# Shaping a minibinder against a Bacteroidota glyoxalase

A histidine, flanked along its helix by arginines on one side and a glutamate on the other, is the landmark of this site on a glyoxalase from Bacteroidota. The binder is a 63-residue miniprotein. All structures here are computed, and every verdict on binding is a prediction from a modeled interface, not a measurement.

Target sequence: MSNPDPRLQLRPEVVTQPTSQPTEAFMHETLRPILKLQNAHFLLITRHFLAKRKVRLETLSAAQRLQQISHSIARDNRLRGLLFGCVLGQFTETELAFYLDNESEVNRRITHLLVERIQTQMEVLLLPV

Starting binder sequence: QYSKDIKVKVTIGDIPILILLKEGDIVLTQFPSSRDIKTNIYKESDPEFKKLYDLAIELAKQQ

In silico complex, binder last:
Amino acid sequence: MSNPDPRLQLRPEVVTQPTSQPTEAFMHETLRPILKLQNAHFLLITRHFLAKRKVRLETLSAAQRLQQISHSIARDNRLRGLLFGCVLGQFTETELAFYLDNESEVNRRITHLLVERIQTQMEVLLLPV
Amino acid sequence: QYSKDIKVKVTIGDIPILILLKEGDIVLTQFPSSRDIKTNIYKESDPEFKKLYDLAIELAKQQ
């Protein structure tokens, strides 16, 4: 009997509701725990790229800060690549296969969850370095 | 300084919608695809926000 995939052992528990929809189940059972696991990396990477792009959040209104996050994740291919890499790197081979078979929808779900997670932690992005 | 953070998550049709209230502004983000993210800022009384909200409610009733 082989050991369980070590990547599964790293994941925090996330309370979810059962669903029979495959991509919805993947979101709850795979994506949400991985996003929680990788949270600090998402914030550090996002902070780094805002600085590289000379985005000064402190000069923006609270609403404009939120808009900036969704714009950056949608349009900055390098930021997006690093954030997605942090997520995909945590997939088991079975989970990666599912992702590759459902790429468009799962990419949309990852994007939604990243934007939500990062936007709701704006105070961390505003902390002095 | 004072901020009332309100988060509302809805899915209308197949489109996830995230609404955040921040310092009297409403930030509405729609996720129709992974690269097509539509984020708009409204005031609470803004007719465009009300139009989007009313449309979302009407679409939900078509079920």

Every mutation is made in the binder, on the best design so far, called the current lead.

## 1. Gln62 to Asn

Problem: What does Gln62 to Asn, in the binder's helix, do to the starting design?

Solution: Predicted binding is about the same, so the starting design remains the current lead. Neither version can be placed reliably on the target, which leaves no contacts by which to judge the shorter amide.

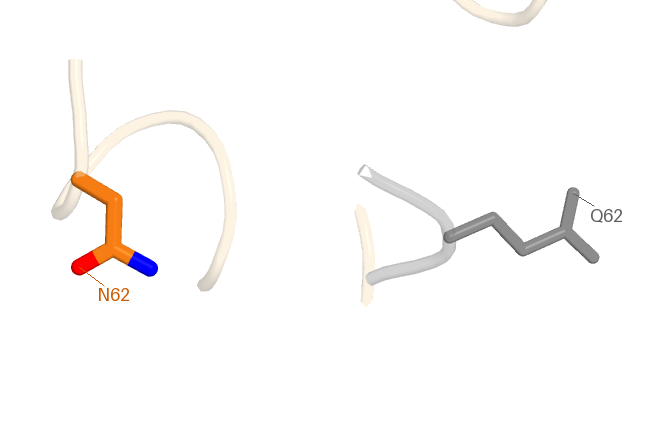
Gln62 to Asn, with the old binder laid onto the new pose, the old side chain gray and the new one orange; target residues, blue in other close-ups, are too distant to draw. Only one of the repeated predictions is pictured each time, with dashes for its possible hydrogen bonds; the discussion ignores those that don't recur across predictions.

## 2. Gly13 to Asp, Ser34 to Glu

Problem: How does the binder fare with two acidic loop mutations, Gly13 to Asp and Ser34 to Glu?

Solution: The pair is predicted to strengthen binding and becomes the current lead. The binder now has a credible pose, in which its Glu34 forms a salt bridge with target Arg80 and a hydrogen bond with target Asn107. Binder Asp13 finds no consistent partner. Glu34 looks the likelier contributor, but neither mutation is tested alone.

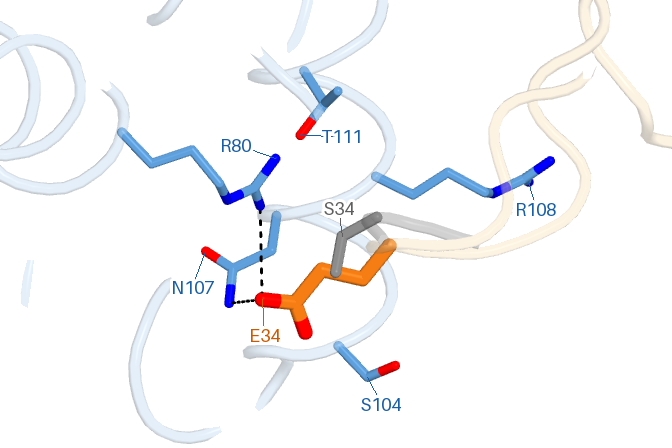
Ser34 to Glu, with target Arg80, Ser104, Asn107, Arg108 and Thr111.

## 3. Asp25 to Leu

Problem: What follows from Asp25 to Leu in the third strand?

Solution: Predicted affinity is lower, and Asp25 stays. The aspartate rests against target Ala63, while leucine reaches target Ala62 as well. However, binder Leu20 and Lys22 lose target Leu66, and binder Val27 loses target Ala63. The bulkier side chain may disturb nearby packing more than new contacts elsewhere can repay.

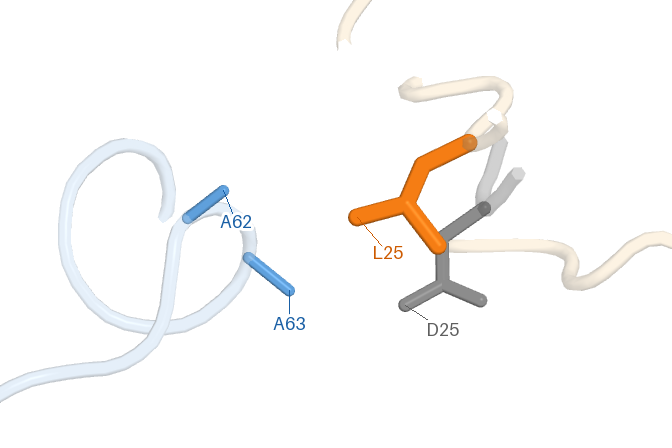
Asp25 to Leu, with target Ala62 and Ala63.

## 4. Pro16 to Ala, Ile37 to Glu

Problem: What happens with Pro16 to Ala in the second strand and Ile37 to Glu in a loop?

Solution: The calculation strongly disfavors this mutant, which is dropped. In the current lead, Pro16 lies against target Arg108 and His112, and Ile37 against target Ala74 and Thr111; the mutant has no dependable pose. A carboxylate plausibly suits those methyl-bearing target residues poorly, though removing the proline could also matter.

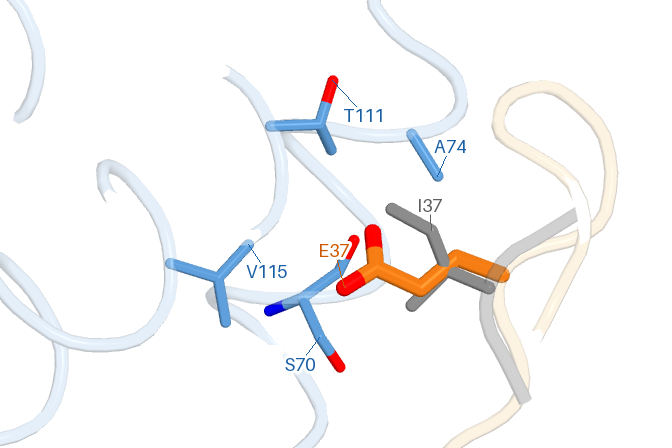
Ile37 to Glu, laid onto the earlier design's pose, with target Ser70, Ala74, Thr111 and Val115.

## 5. Lys9 to Arg, Leu18 to Ala, Leu20 to Phe

Problem: What is the net effect of Lys9 to Arg, Leu18 to Ala and Leu20 to Phe in the first two strands?

Solution: Predicted affinity hardly moves, and the current lead stands. Arg9, like the lysine, pairs with target Glu116 and sits near the like charge of target Arg32. Ala18 gives up the leucine's packing on that glutamate, while Phe20 keeps target Leu66 and adds target Gln119 and Thr120. Gain and loss may cancel.

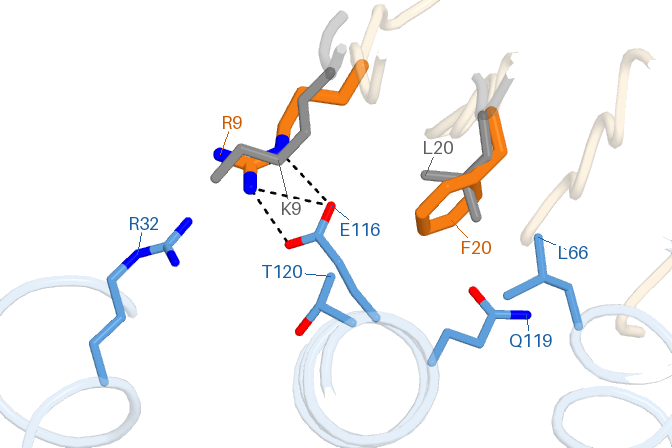
Lys9 to Arg and Leu20 to Phe, with target Arg32, Leu66, Glu116, Gln119 and Thr120.

## 6. Pro16 to Leu

Problem: How does Pro16 to Leu, in the second strand, perform alone?

Solution: It is predicted to strengthen binding greatly and is carried forward. Proline packs against target Arg108 and His112, yet leucine only grazes the histidine. The pose shifts: binder Ser3 makes a backbone-to-backbone hydrogen bond with target Thr120, and binder Lys4 engages target Glu123. Binder Lys9 moves away from the repulsion of target Arg32, although binder Lys7 loses its salt bridge to target Glu116. Proline lacks the backbone NH used in strand pairing, so leucine may help by letting the sheet settle differently.

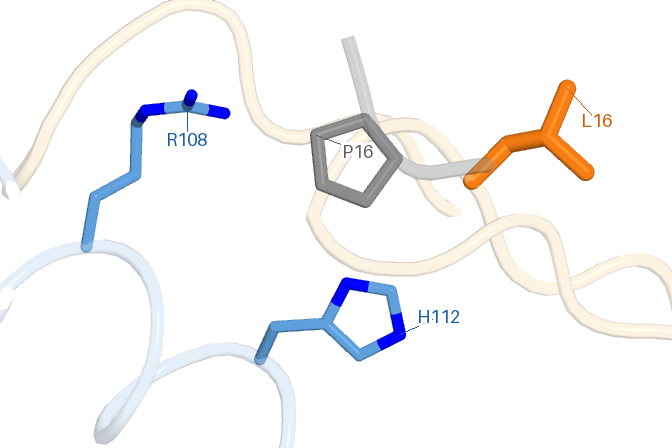
Pro16 to Leu, with target Arg108 and His112.

## 7. Thr11 to Ser, Ile15 to Glu, Arg35 to Lys

Problem: What comes of the strand mutations Thr11 to Ser and Ile15 to Glu, plus Arg35 to Lys in a loop?

Solution: Predicted affinity is higher, making this the current lead. Ser11 keeps the hydrogen bond to target Glu116 with less packing, and Glu15, like the isoleucine, only brushes target His112. Lys35 gives up the arginine's hydrogen bonds to target Ala74 and Asn77, but no longer crowds the positive charge of target Arg80. Reduced repulsion on an arginine-rich surface is one possible reason, though no mutation is isolated.

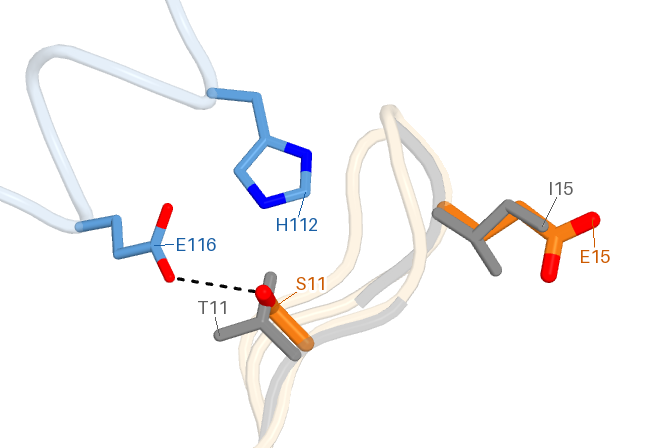
Thr11 to Ser and Ile15 to Glu, with target His112 and Glu116.

## 8. Asp25 to Asn, Ser33 to Gln

Problem: How do two amides fare, Asp25 to Asn in the third strand and Ser33 to Gln in a loop?

Solution: They are predicted to weaken binding sharply and are not kept. Asn25 sits more closely against target Ala63 than aspartate does, and residue 33 still only skims target Arg108. These small contact changes do not explain the drop.

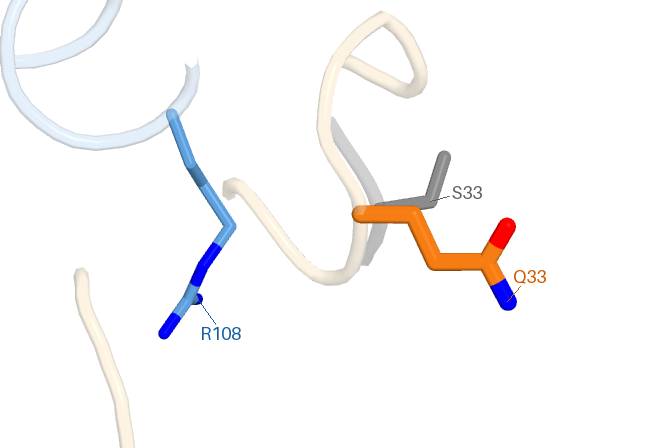
Ser33 to Gln, with target Arg108.

## 9. Ser3 to Asn, Leu21 to Phe

Problem: What results from Ser3 to Asn near the N-terminus and Leu21 to Phe in the second strand?

Solution: Predicted affinity is far lower, so the current lead holds. Asn3 keeps the serine's faint contact with target Thr120 but not with target Glu123. Phe21 meets target Ala62, Ala63 and Leu66 just as leucine does, but binder Asp5 loses target Ala62 and binder Tyr2 moves onto target Leu66 and Met122. The ring may be too bulky here, though it is not tested alone.

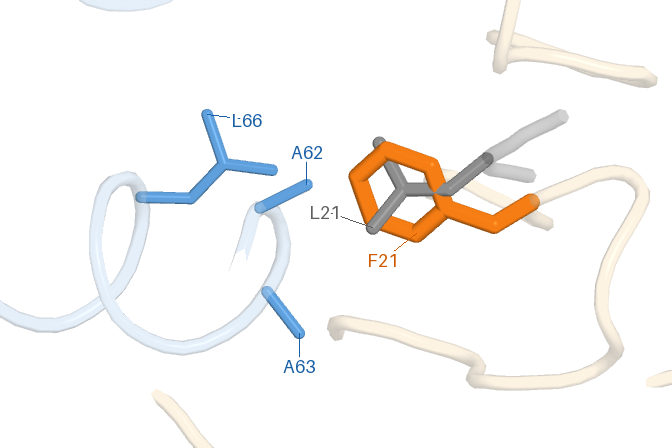
Leu21 to Phe, with target Ala62, Ala63 and Leu66.

## 10. Glu15 to Asp, Glu23 to Arg, Thr39 to Val

Problem: How does a mutant combining Glu15 to Asp, Glu23 to Arg and Thr39 to Val compare?

Solution: It is heavily disfavored by the calculation and is discarded, with no reliable pose. In the current lead, Glu15 and Glu23 scarcely reach the target, whereas Thr39, on the fourth strand, hydrogen-bonds to target Ser70 and, through its backbone, to target Gln67. Valine has threonine's shape without its hydroxyl. That loss may matter, as may the charge reversal at loop position 23.

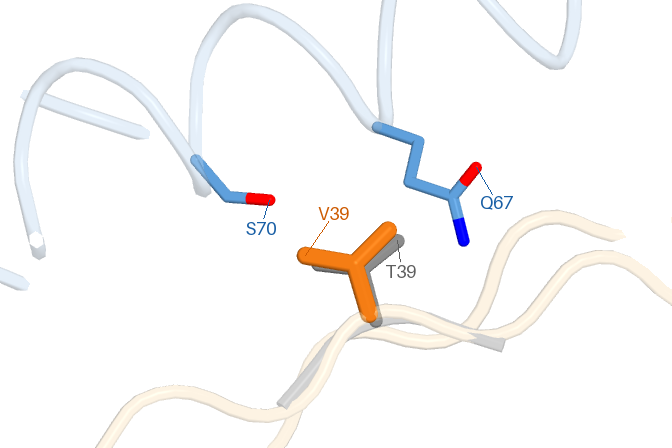
Thr39 to Val, laid onto the earlier design's pose, with target Gln67 and Ser70.

## 11. Lys4 to Glu, Glu15 to Asp, Ile17 to Leu

Problem: What do Lys4 to Glu in the opening loop and Glu15 to Asp and Ile17 to Leu in the second strand do together?

Solution: They are predicted to weaken binding and are left behind. Asp15 gains a salt bridge with target Arg108, but Glu4 stops packing on target Glu123 and retains only the backbone hydrogen bond. Ile17 spans target His112, Val115 and Glu116, whereas Leu17 reaches just the glutamate. Lost packing may outweigh the new charge pair.

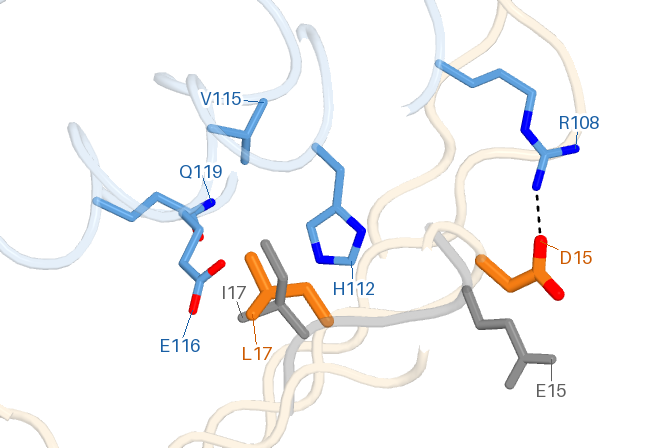
Ile17 to Leu and Glu15 to Asp, with target Arg108, His112, Val115, Glu116 and Gln119.

## 12. Ser3 to Thr, Asp14 to Gln, Ile41 to Leu

Problem: Where do Ser3 to Thr, Asp14 to Gln and Ile41 to Leu take the design?

Solution: Predicted affinity falls steeply, and the mutant, which cannot be placed with confidence, is set aside. In the current lead, loop residue Asp14 forms a salt bridge with target Arg109, which neutral glutamine cannot replace. Ile41, on the fourth strand, fits against target Ala63, Gln64 and Gln67, while binder Ser3 is peripheral. Either the lost charge or the altered branching could be responsible.

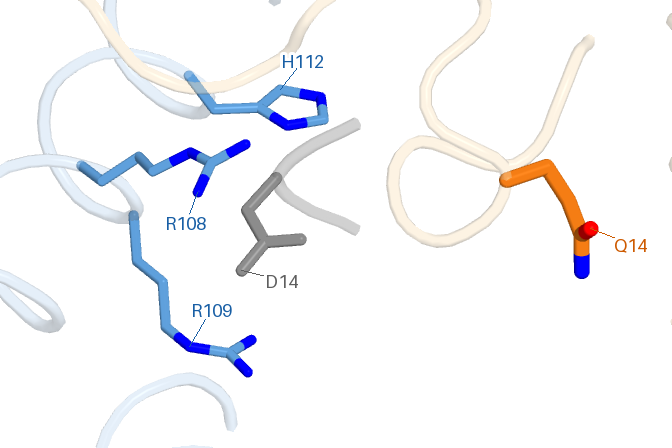
Asp14 to Gln, laid onto the earlier design's pose, with target Arg108, Arg109 and His112.

## 13. Ile17 to Leu, Pro32 to Gln

Problem: What if Ile17 to Leu is paired with the loop mutation Pro32 to Gln?

Solution: Predicted binding is essentially unchanged, and neither is adopted. Leu17 again loses target His112 and Val115, while residue 32 stays at the fringe of target Arg108. Unless other changes compensate, leucine seems tolerable here, so it may not by itself explain mutant 11.

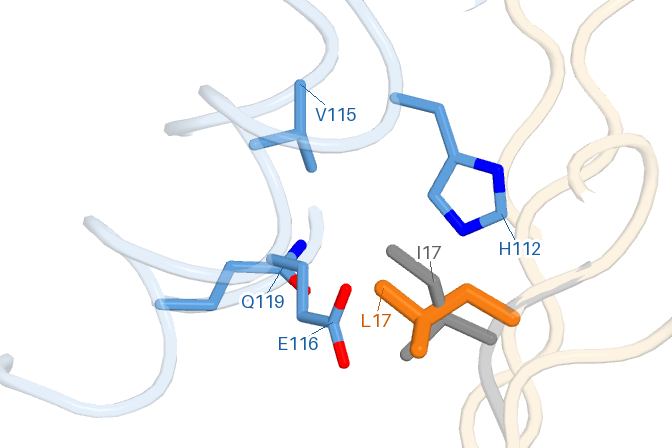
Ile17 to Leu, with target His112, Val115, Glu116 and Gln119.

## 14. Ile6 to Ala

Problem: What is the effect of Ile6 to Ala in the opening loop?

Solution: The calculation disfavors it, and Ile6 is retained. Isoleucine leans on target Thr120, whereas alanine makes no lasting contact. The backbones of binder Asp14 and Phe31 also lose hydrogen bonds to target Arg108. This single mutation suggests that the larger hydrophobic side chain helps seat the binder.

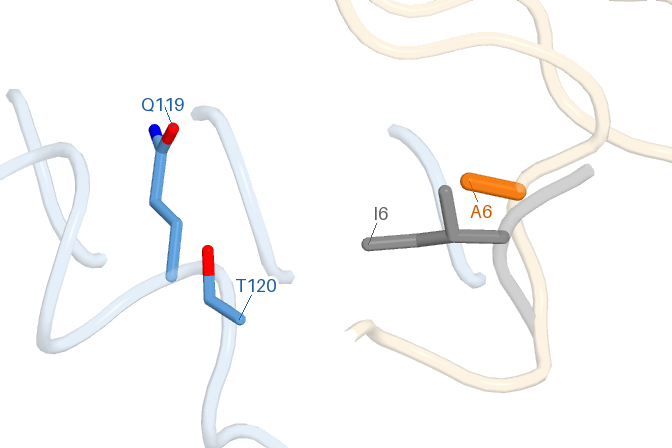
Ile6 to Ala, with target Gln119 and Thr120.

## 15. Lys4 to Asn, Asp5 to Glu, Leu16 to Phe

Problem: How does the binder respond to Lys4 to Asn, Asp5 to Glu and Leu16 to Phe?

Solution: The calculation shows no clear preference, so the current lead stays. Asn4 adds a hydrogen bond to target Glu123, Glu5 adds a salt bridge to target Arg65, and Phe16, like leucine, hardly meets target His112. Meanwhile, binder Asp14 loses its salt bridge to target Arg109, which may offset the gains.

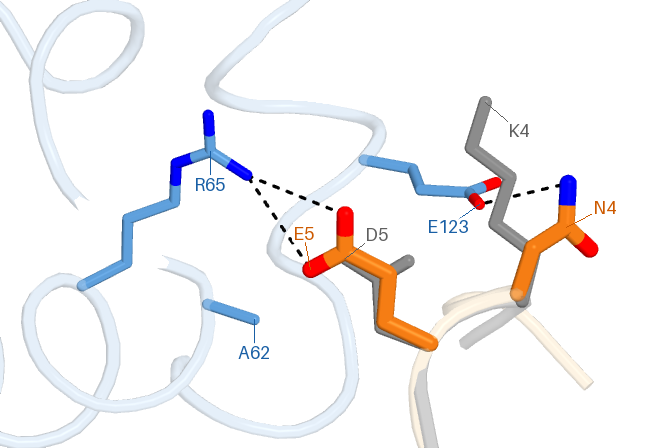
Asp5 to Glu and Lys4 to Asn, with target Ala62, Arg65 and Glu123.

## 16. Leu21 to Phe, Pro32 to Asp

Problem: What happens when Leu21 to Phe accompanies Pro32 to Asp?

Solution: Binding is predicted to weaken greatly, and both are rejected. Asp32, like proline, only glances off target Arg108. Phe21 keeps target Ala62, Ala63 and Leu66, but binder Asp5 again parts from target Ala62. The parallel with mutant 9 points toward the ring's bulk without isolating it.

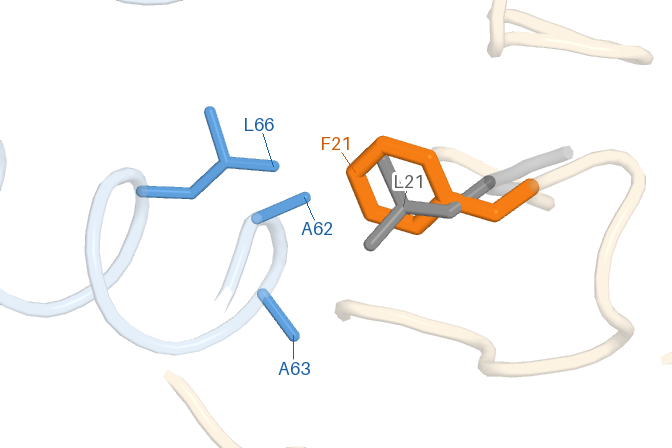
Leu21 to Phe, beside target Ala62, Ala63 and Leu66.

## 17. Ser11 to Thr, Ile37 to Trp

Problem: How do Ser11 to Thr and Ile37 to Trp fare together?

Solution: Predicted affinity is much lower, leaving the current lead in place. Thr11 lacks the serine's hydrogen bond to target Glu116. Trp37 keeps target Ala74 and Thr111 but loses target Ile73, and nearby binder Glu34 loses its backbone hydrogen bond to target Arg80. Since earlier leads carry Thr11, an oversized indole is the more plausible cause.

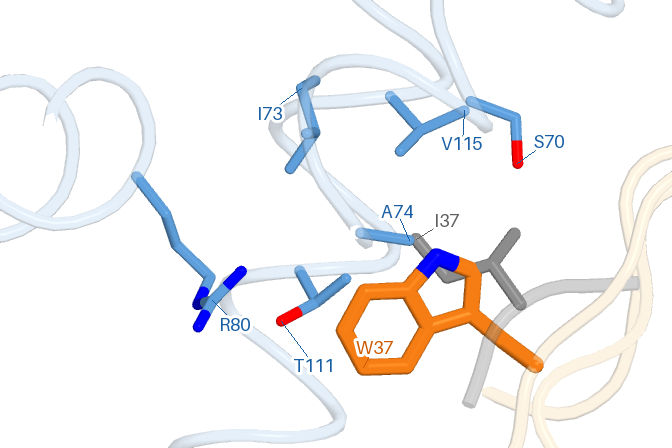
Ile37 to Trp, with target Ser70, Ile73, Ala74, Arg80, Thr111 and Val115.

## 18. Ile17 to Thr, Leu21 to Trp, Ser33 to Trp

Problem: What is the outcome of Ile17 to Thr, Leu21 to Trp and Ser33 to Trp?

Solution: The set is strongly disfavored by the calculation and is not carried forward. No trustworthy pose remains. Threonine adds polarity where Ile17 meets target Val115, and tryptophan adds bulk where Leu21 meets target Ala62, Ala63 and Leu66. Crowding at binder position 21 would fit both phenylalanine mutants there, but any of the three mutations may contribute.

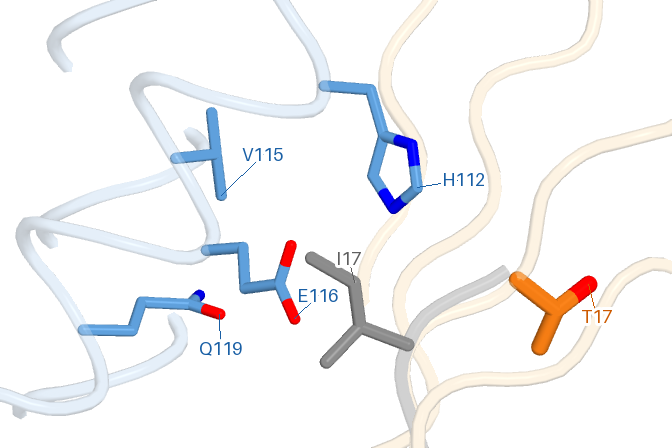
Ile17 to Thr, with target His112, Val115, Glu116 and Gln119.

## 19. Lys4 to Arg

Problem: What does Lys4 to Arg do in the opening loop?

Solution: Predicted affinity stays about level, and Lys4 remains. Both residues lie against target Glu123 and hydrogen-bond to it through their backbone, so either long, basic side chain appears to serve.

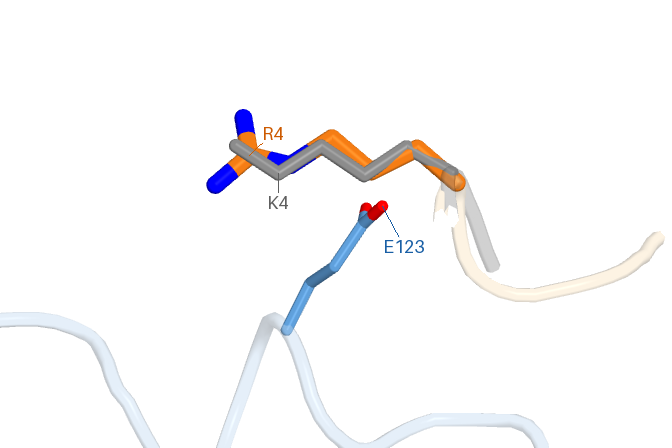
Lys4 to Arg, with target Glu123.

## What this target wants from a binder

The best design is mutant 7, with a confidently modeled interface and far higher predicted affinity than the start. It carries Thr11 to Ser, Gly13 to Asp, Ile15 to Glu, Pro16 to Leu, Ser34 to Glu and Arg35 to Lys.

Final binder sequence: QYSKDIKVKVSIDDELILILLKEGDIVLTQFPSEKDIKTNIYKESDPEFKKLYDLAIELAKQQ

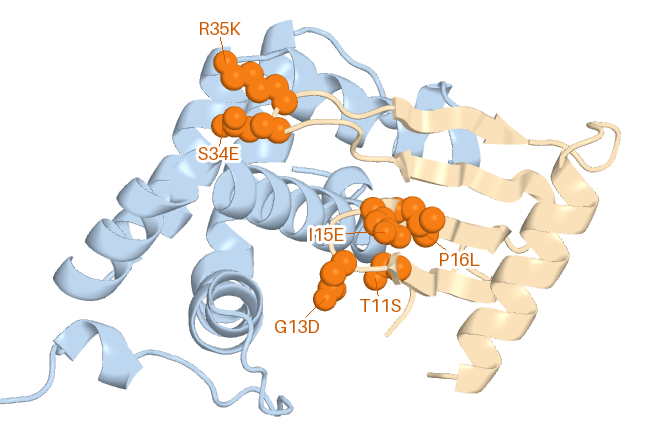
The final complex, with the target pale blue, the binder pale orange and side chains that differ from the start as orange spheres.

The predictions favor a binding face built mostly from medium-sized aliphatic side chains: Leu21 against target Ala62, Ala63 and Leu66; Ile37 against target Ile73, Ala74 and Thr111; Ile41 against target Gln64 and Gln67; and Ile6 against target Thr120. Binder Ile17 and Phe31 cover target His112 and Val115. At binder position 16, leucine is strongly favored over proline, apparently through the pose it allows.

Around that face, the favored designs set acidic loops near target arginines. In the final model, binder Asp13 pairs with target Arg32, binder Asp14 pairs with target Arg109, and binder Glu34 hydrogen-bonds to target Ser104 and Asn107. Binder Lys9 and Ser11 engage target Glu116, and the hydroxyl of binder Thr39 meets target Ser70.

The predictions disfavor alanine at binder position 6 and leucine at 25. With less certainty, because the mutations come in groups, they also disfavor aromatic rings at 21 or 37, an acid at 37, and removing the charge at 14 or the hydroxyl at 39.